Biochemist: This site on TraR, a conjugal transfer protein from Cupriavidus, is rich in carboxylates, with several arginines and little hydrophobic surface. How does an antibody Fv compete with water for something so polar?

The target is: MEGDMSHLNPEQLAALRGRLDARERELQPLYQQGRDRPSSNPAREPQDLVDTAEGVNEELDRAALQQHYRGELDDIAQARERMDAGEYGVCQDCEQEIPYERLLANPTATRCAPCQERRERTFAT

The starting Fv is: VH: QVQLVQSGAEVKKPGASVKVSCKASGYPITWRNINWVRQATGQGLEWMGWMNPDEGDTGYAQKFQGRVTMTRNTSISTAYMELSSLRSEDTAVYYCARLGVVTKTGGSGGFRVWGQGTTVTVSS VL: QSVLTQPPSVSAAPGQKVTISCSGSSSNIGSNDVYWYQQLPGTAPKLLIYSNSNRPNGIPDRFSGSKSGTSATLGITGLQTGDEADYYCGTRDDSFIGARVFGGGTKLTVL

Predicted structure:
């Protein structure tokens, strides 16, 4: 809509997009590495493979980390889409501006700090 | 281009339930909360609650606690409001609405995008 | 029984000015931005004023808003017969995240 402008100027948006791009470049090989590599356990004999409790725990740790990386990559993609649509930097809950400094620290944030804290208190276990 | 389109009119008997749909287009539905507002004939606007389509959490006005359920199906970009134990006083037009974007001068917009409304008539 | 109090009706002749008040409390208008909506007969409400005093694109400058303390005012100058509508104030309520309240509405008649 003409007349409606983001609180983030073009230089700030470019900086944030650059941070998203850099983080994605960091995450891609970590995500791919977790999918493609065997366990780092140096077991090479069938008897070493019988020690399955350690192997199972390593696989569960790898799976959890893989889900975290995939989630963060999805968040990056969503942040880019919001930037392209002019909807980036708006708190999902209160719809106030998310300060640039918070976005610098976490470019995928969708909530301002007060709303994030309130949500964590409301829906945390 | 951002648009909310609601399901058609409903006629219900007291004690029944109604489920109104609200389909979002022109943006990913998960980006903004969907609010529901109703208006009985010749009466004012009454806020019913919000639903976060991304995570599915809700906040309901106290008057509707226990009778309203707001949900979504993000794969078809659609929000829902279900009101149970209907009474004649629930006869109203039901709107879904979305807040606007932040402007350069600060602050958020109000309900900038409204559905066309869904008339629900509760009569015996 | 609206949370925010508005006069039920106001009227003025074409070309004149009218104001519509909206009275609340410290937990709504006193701590949150006020929004105004115009509802023409048979239509959904339309955002008229946001963040106390700002106009969305397409709203003429003869519509104005202000807020002081726990009260807000919508001003309309140069009244036209097409301004005949119901007008609602709304704001956030501090009871929980995302809570909203509306005024009871004001019917504007242009005579």
């Amino acid at each position: 809509m003409e007349g409606d402008m983001s609180h983030l100027n073009p230089e700030q948006l470019a900086a944030l997009r650059g941070r998203l791009d850099a983080r994605e470049r960091e995450l891609q090989p970590l995500y791919q590495q977790g999918r493609d590599r065997p366990s780092s356990n140096p077991a090479r004999e069938p008897q070493d493979l019988v020690d399955t409790a350690e192997g199972v725990n390593e696989e569960l740790d790898r799976a959890a980390l893989q889900q975290h990386y995939r989630g963060e990559l999805d968040d990056i993609a969503q942040a880019r889409e919001r930037m392209d649509a002019g909807e980036y930097g708006v708190c999902q809950d209160c719809e106030q501006e998310i300060p640039y400094e918070r976005l610098l620290a976490n470019p995928t944030a969708t909530r301002c700090a007060p709303c994030q804290e309130r949500r964590e208190r409301t829906f945390a276990t | 281009q951002v648009q909310l389109v609601q399901s058609g009119a409903e006629v219900k008997k007291p004690g029944a339930s109604v489920k109104v749909s609200c389909k979002a287009s022109g943006y990913p539905i998960t980006w903004r909360n969907i609010n529901w507002v109703r208006q009985a004939t010749g009466q004012g606007l009454e806020w019913m609650g919000w639903m976060n389509p991304d995570e599915g959490d809700t906040g309901y006005a106290q008057k509707f606690q226990g009778r309203v359920t707001m949900t979504r199906n993000t794969s078809i970009s659609t929000a829902y409001m279900e009101l149970s134990s209907l009474r004649s006083e629930d006869t109203a037009v039901y709107y879904c609405a979305r807040l606007g974007v932040v402007t350069k001068t600060g602050g958020s917009g109000g309900f900038r995008v409204w559905g066309q409304g869904t008339t629900v008539t509760v009569s015996s | 029984q609206s949370v925010l109090t508005q006069p039920p009706s106001v009227s003025a002749a074409p070309g004149q000015k009218v104001t519509i008040s909206c009275s609340g409390s410290s937990s709504n208008i006193g701590s949150n931005d006020v929004y105004w909506y115009q509802q023409l007969p048979g239509t959904a409400p339309k955002l008229l004023i946001y963040s106390n005093s700002n106009r969305p694109n397409g709203i003429p400058d003869r519509f104005s808003g202000s807020k002081s303390g726990t009260s807000a005012t919508l001003g309309i100058t140069g009244l036209q017969t097409g301004d005949e509508a119901d007008y609602y104030c709304g704001t956030r309520d501090d009871s929980f995240i995302g809570a909203r309240v509306f005024g009871g509405g004001t019917k504007l008649t242009v005579l």

Structural biologist: In general, by pairing charges, replacing hydrogen bonds and covering what nonpolar surface there is. All structures and binding changes here are predictions, not measurements. Numbering is sequential along each chain; H: and L: mark the binder's heavy and light chains, and unprefixed residues are the target's. Each variant is made from and compared with the reference, the best design so far.

Biochemist: What does L:Ile97Phe do in CDR-L3?

Structural biologist: Predicted affinity is higher, and this becomes the reference. Isoleucine rests against Arg118 alone, whereas phenylalanine also covers Asp93, Cys94 and Cys115. The broad ring probably suits the relatively nonpolar surface of the cysteines.

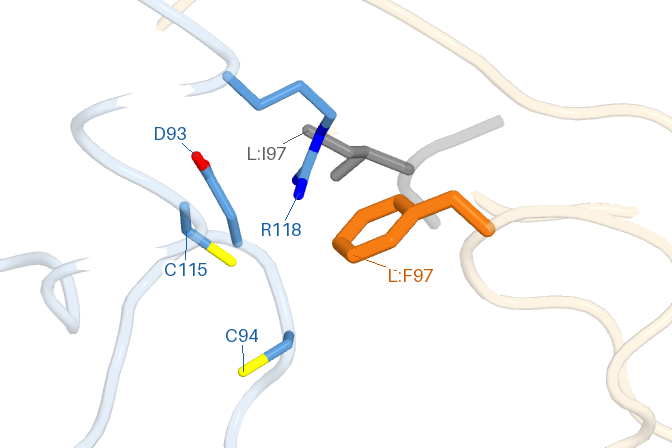
L:Ile97Phe, with the old side chain gray, the new one orange, and target residues Asp93, Cys94, Cys115 and Arg118 blue. These views use one predicted model apiece and draw its polar contacts as dashes; a bond that most other predictions lack is treated as absent in the text.

Biochemist: And H:Trp31Thr in CDR-H1?

Structural biologist: It is strongly disfavored by the calculation. Tryptophan lies across Glu81, Arg82, Ala85 and Glu87 and hydrogen-bonds to Gln78. With threonine, no reliable binding arrangement emerges, plausibly because it is too small to span that surface.

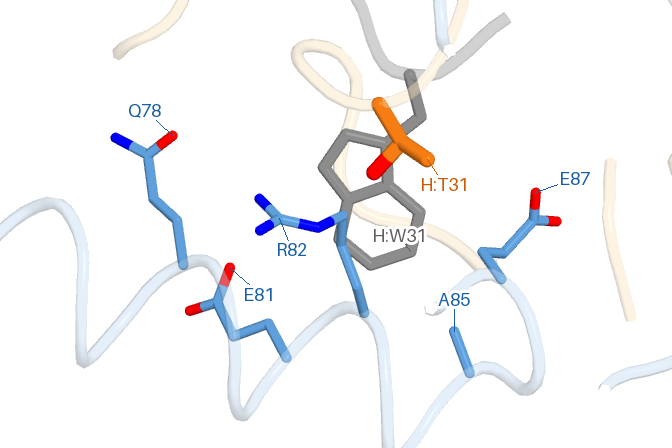
H:Trp31Thr with target residues Gln78, Glu81, Arg82, Ala85 and Glu87.

Biochemist: What about H:Thr30Gln, next door?

Structural biologist: Predicted affinity is essentially unchanged, so the reference stays. Either residue only grazes Gln92, suggesting that neither contributes much.

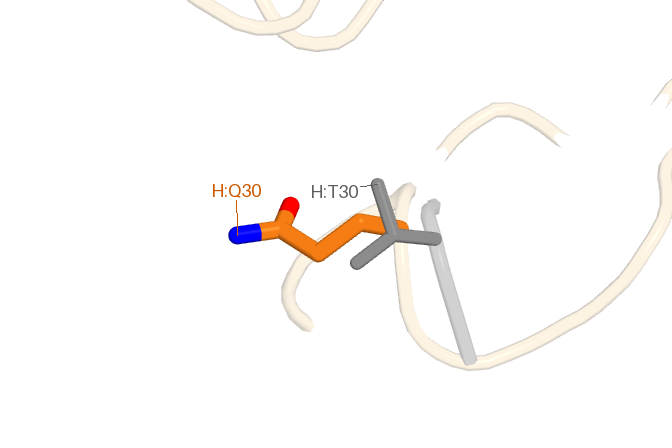
H:Thr30Gln, with no target residue near enough to draw.

Biochemist: How does H:Arg32Tyr fare?

Structural biologist: It is predicted to impair binding severely. Arginine forms a salt bridge with Glu87 and contacts Val90 and Glu95, while the tyrosine variant cannot be placed with confidence. A neutral ring presumably cannot replace that charge pairing.

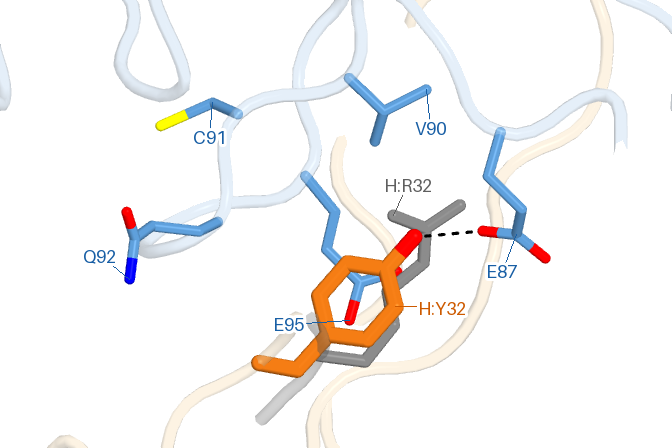
H:Arg32Tyr with target residues Glu87, Val90 and Glu95.

Biochemist: What happens with H:Gly106Arg in CDR-H3?

Structural biologist: The calculation is about neutral, and glycine stays. Both residues merely brush Glu97, so the added charge finds no firm partner. The H:Trp31 hydrogen bond to Gln78 disappears without evident net cost.

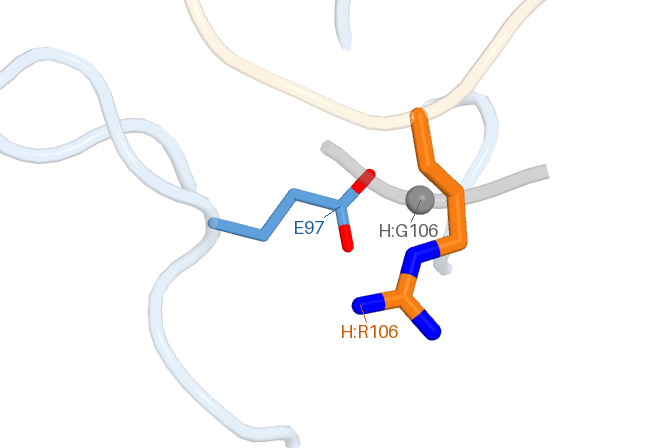
H:Gly106Arg with target residue Glu97.

Biochemist: And L:Pro56His in CDR-L2?

Structural biologist: Predicted binding hardly moves, leaving the reference in place. Proline skims Asp4 and histidine makes no lasting contact, so this position seems peripheral.

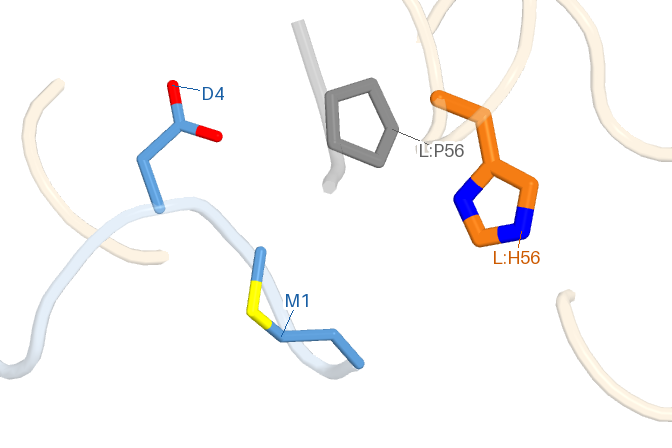
L:Pro56His with target residues Met1 and Asp4.

Biochemist: What does H:Asn52Tyr do in CDR-H2?

Structural biologist: Predicted affinity is far lower. Asparagine hydrogen-bonds to Asp93, and tyrosine yields no dependable model of the complex. The ring may be too bulky where a short amide fits.

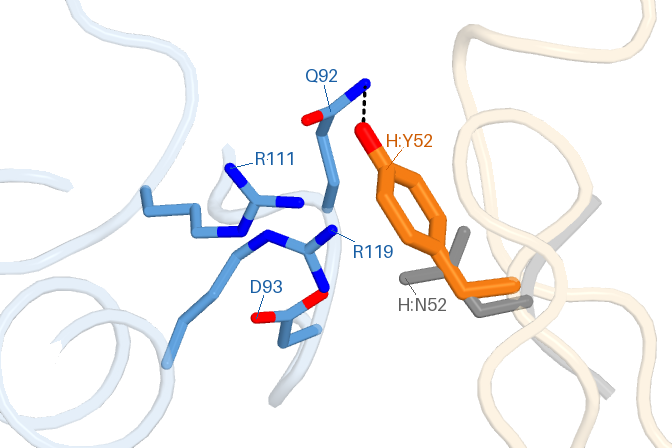
H:Asn52Tyr with target residues Gln92, Asp93, Arg111 and Arg119.

Biochemist: And H:Glu55Asp in the same loop?

Structural biologist: It is favored by the calculation and joins L:Phe97 in the reference. Glutamate forms a salt bridge with Arg111 and leans on Arg119; aspartate makes its salt bridge with Arg119 instead. The shorter side chain may position the charge better, even though H:Trp31 loses its bond to Gln78.

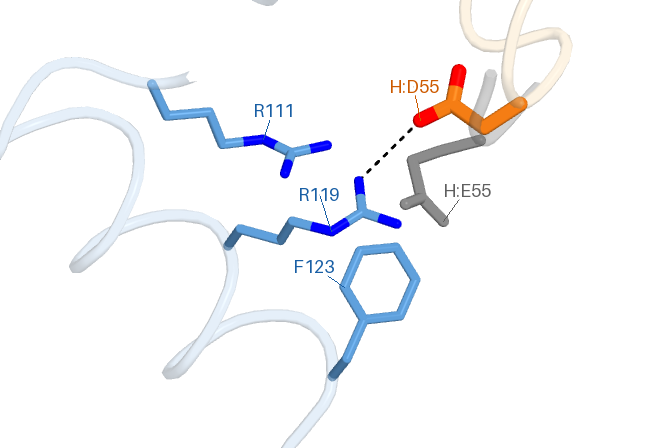
H:Glu55Asp with target residues Arg111, Arg119 and Phe123.

Biochemist: How about H:Asp54Leu?

Structural biologist: This mutation is predicted to impair binding. A hydrogen bond to Gln92 gives way to simple packing. The H:Thr30 backbone picks up a bond to Gln92, but H:Val101 loses contact with Gly86. The target's amide appears to prefer a polar side chain here.

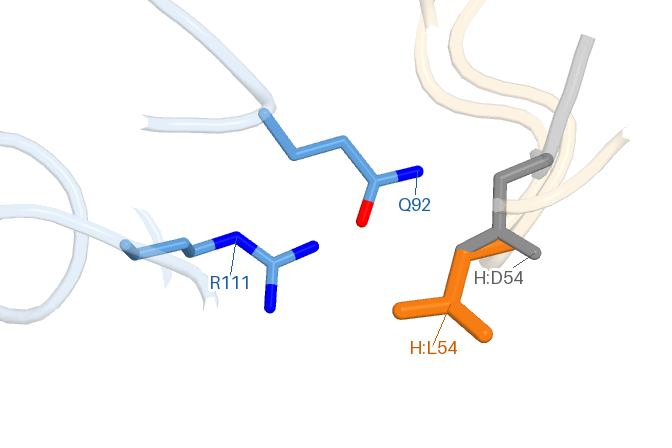
H:Asp54Leu with target residues Gln92 and Arg111.

Biochemist: What comes of H:Gly100Asp in CDR-H3?

Structural biologist: Predicted affinity is lower. Glycine lightly touches Glu87, whereas aspartate holds no stable contact and may be repelled by that carboxylate. The H:Val101 contact with Gly86 goes too, although H:Trp31 regains Gln78 and H:Asp55 pairs with Arg111.

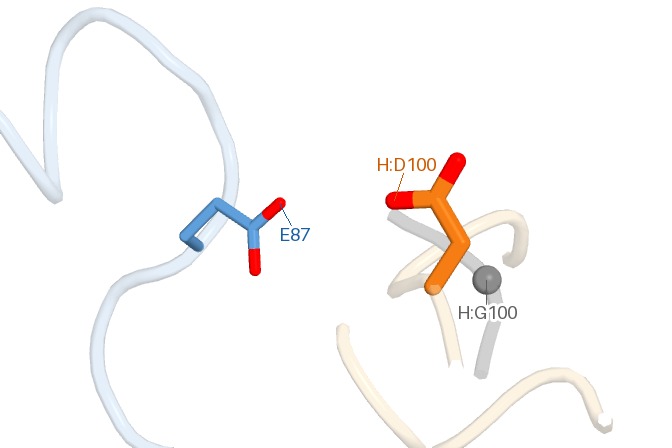
H:Gly100Asp with target residue Glu87.

Biochemist: Back in CDR-L3, what about L:Phe97Leu?

Structural biologist: The calculation disfavors it, so phenylalanine stays. Leucine keeps Cys94 and Cys115 but gives up Asp93 and Arg118, while L:Asn57 gains contact with Glu2. Neither aliphatic residue tried spans the whole patch, which probably explains the ring's advantage.

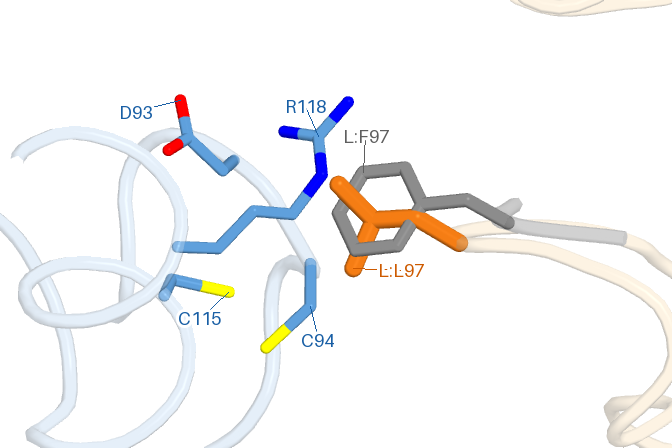
L:Phe97Leu with target residues Asp93, Cys94, Cys115 and Arg118.

Biochemist: What does H:Thr103Arg do in CDR-H3?

Structural biologist: It lowers predicted affinity. Threonine sits against Gly86, their backbones hydrogen-bonded. Arginine reaches along Gly3, Asp4, Met5 and Ser6, bonding to the backbones of Asp4 and Gly86, and the binder shifts. Links to Gln78, Glu97 and Arg111 appear elsewhere, but H:Asn33 lets go of Glu95 and H:Asp54 loses its bond to Gln92. Those losses may outweigh the gains.

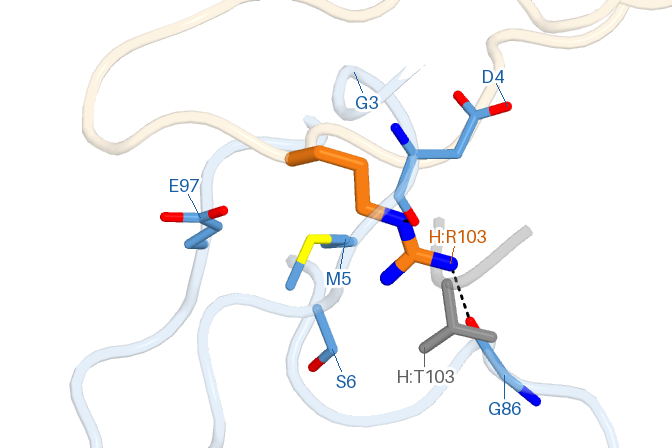
H:Thr103Arg, with the old binder laid onto the new pose, beside target residues Gly3 to Ser6, Gly86 and Glu97.

Biochemist: And H:Asn33Ser in CDR-H1?

Structural biologist: That is disfavored by the calculation. Asparagine nestles against Glu95 and bonds to it through its own backbone. Serine only grazes Gln92 and Glu95, and H:Val101 loses Gly86. The smaller residue probably supports this loop less well.

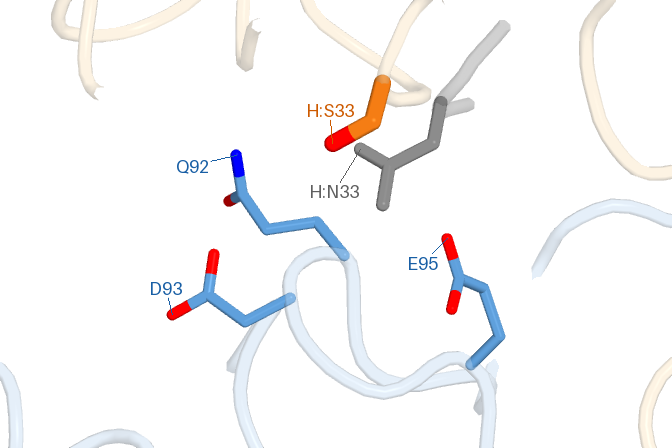
H:Asn33Ser with target residues Gln92, Asp93 and Glu95.

Biochemist: How does H:Gly106Phe compare?

Structural biologist: Predicted affinity is lower than the reference's. Neither residue engages the target steadily. H:Arg32 gains packing against Glu87 and H:Val101 loses Gly86, but the contacts do not clearly explain the result.

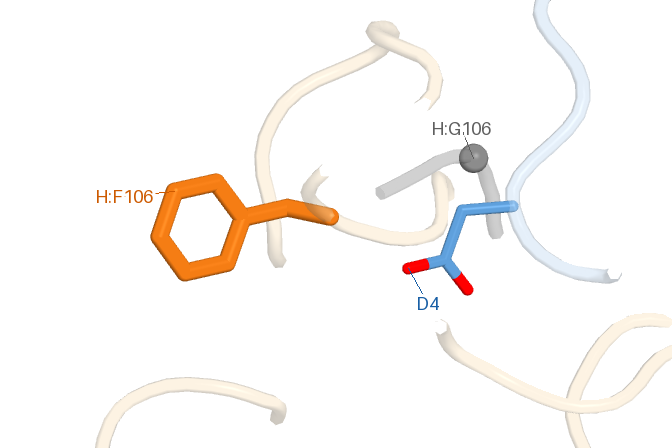
H:Gly106Phe, with the old binder laid onto the new pose, and target residue Asp4.

Biochemist: What about H:Leu99Ile, also in CDR-H3?

Structural biologist: It is predicted to improve binding and is carried into the reference. Both isomers contact Glu95, but nearby H:Val101 trades Gly86 for Val90. Branching closer to the backbone may steer the loop toward a better hydrophobic contact.

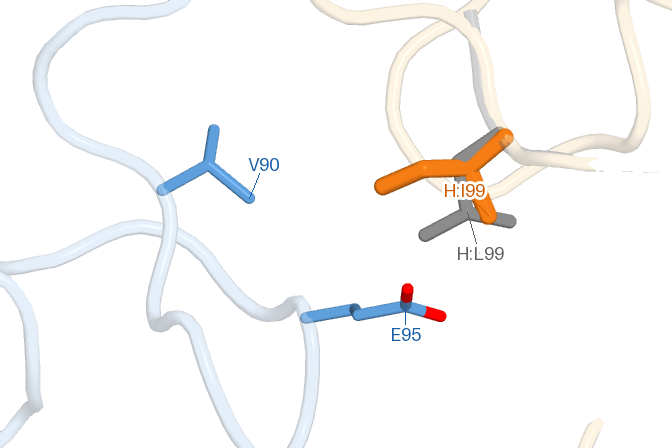
H:Leu99Ile with target residues Val90 and Glu95.

Biochemist: What does H:Arg32Tyr do on this background?

Structural biologist: Predicted affinity is again far lower. Here arginine pairs with Glu87, lies against Val90 and hydrogen-bonds to both their backbones. Tyrosine gives no trustworthy placement, probably because it lacks the guanidinium's charge and multiple donors.

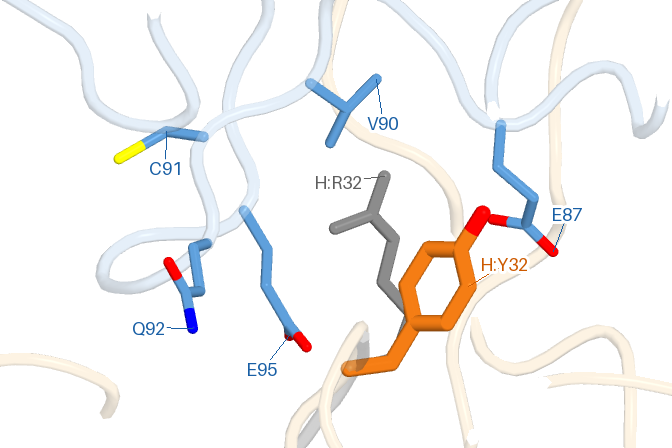
H:Arg32Tyr, laid onto the earlier design's pose, with target residues Glu87, Val90 and Glu95.

Biochemist: And H:Trp31Arg?

Structural biologist: The calculation disfavors it. Of tryptophan's contacts with Glu81, Arg82, Ala85 and Glu87, arginine keeps only Glu87, and H:Val101 slips from Val90 back to Gly86. Together with the threonine variant, this suggests that broad coverage matters more here than positive charge.

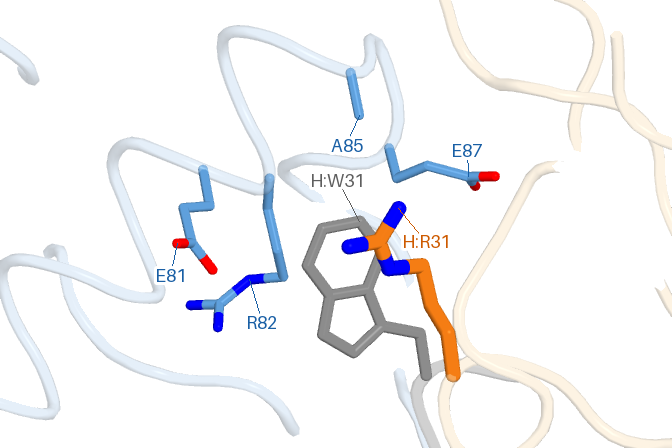
H:Trp31Arg with target residues Glu81, Arg82, Ala85 and Glu87.

Biochemist: Which design ranks best overall?

Structural biologist: The one carrying L:Ile97Phe/H:Glu55Asp/H:Leu99Ile. Its predicted affinity is far higher than the starting design's, and its interface is modelled with moderate confidence.

Its sequence is: VH: QVQLVQSGAEVKKPGASVKVSCKASGYPITWRNINWVRQATGQGLEWMGWMNPDDGDTGYAQKFQGRVTMTRNTSISTAYMELSSLRSEDTAVYYCARIGVVTKTGGSGGFRVWGQGTTVTVSS VL: QSVLTQPPSVSAAPGQKVTISCSGSSSNIGSNDVYWYQQLPGTAPKLLIYSNSNRPNGIPDRFSGSKSGTSATLGITGLQTGDEADYYCGTRDDSFFGARVFGGGTKLTVL

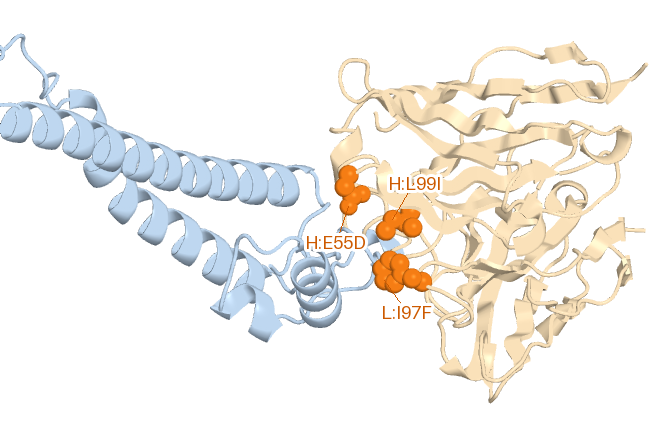
The final complex, with the target pale blue, the binder pale orange and the side chains changed by L:Ile97Phe/H:Glu55Asp/H:Leu99Ile as orange spheres.

Biochemist: So what does this target want from a binder?

Structural biologist: The predictions favor broad aromatics at H:Trp31, over Glu81 and its neighbors, and at L:Phe97, over Cys94 and Cys115. They favor H:Arg32 against Glu87, and compact polar residues at H:Asn33, H:Asn52 and H:Asp54 along the loop from Gln92 to Glu95. A short acid at H:Asp55 suits Arg119, and beta-branched H:Ile99 is preferred to leucine. H:Arg98 and L:Arg100 also form salt bridges, with Glu87 and Glu95 respectively, though no variant tests them.

The predictions argue most strongly against threonine at H:31 and tyrosine at H:32 or H:52. They also disfavor an acid at H:100, phenylalanine at H:106, and arginine at H:103, whose extra contacts come with a shifted binder and lost hydrogen bonds to Gln92 and Glu95.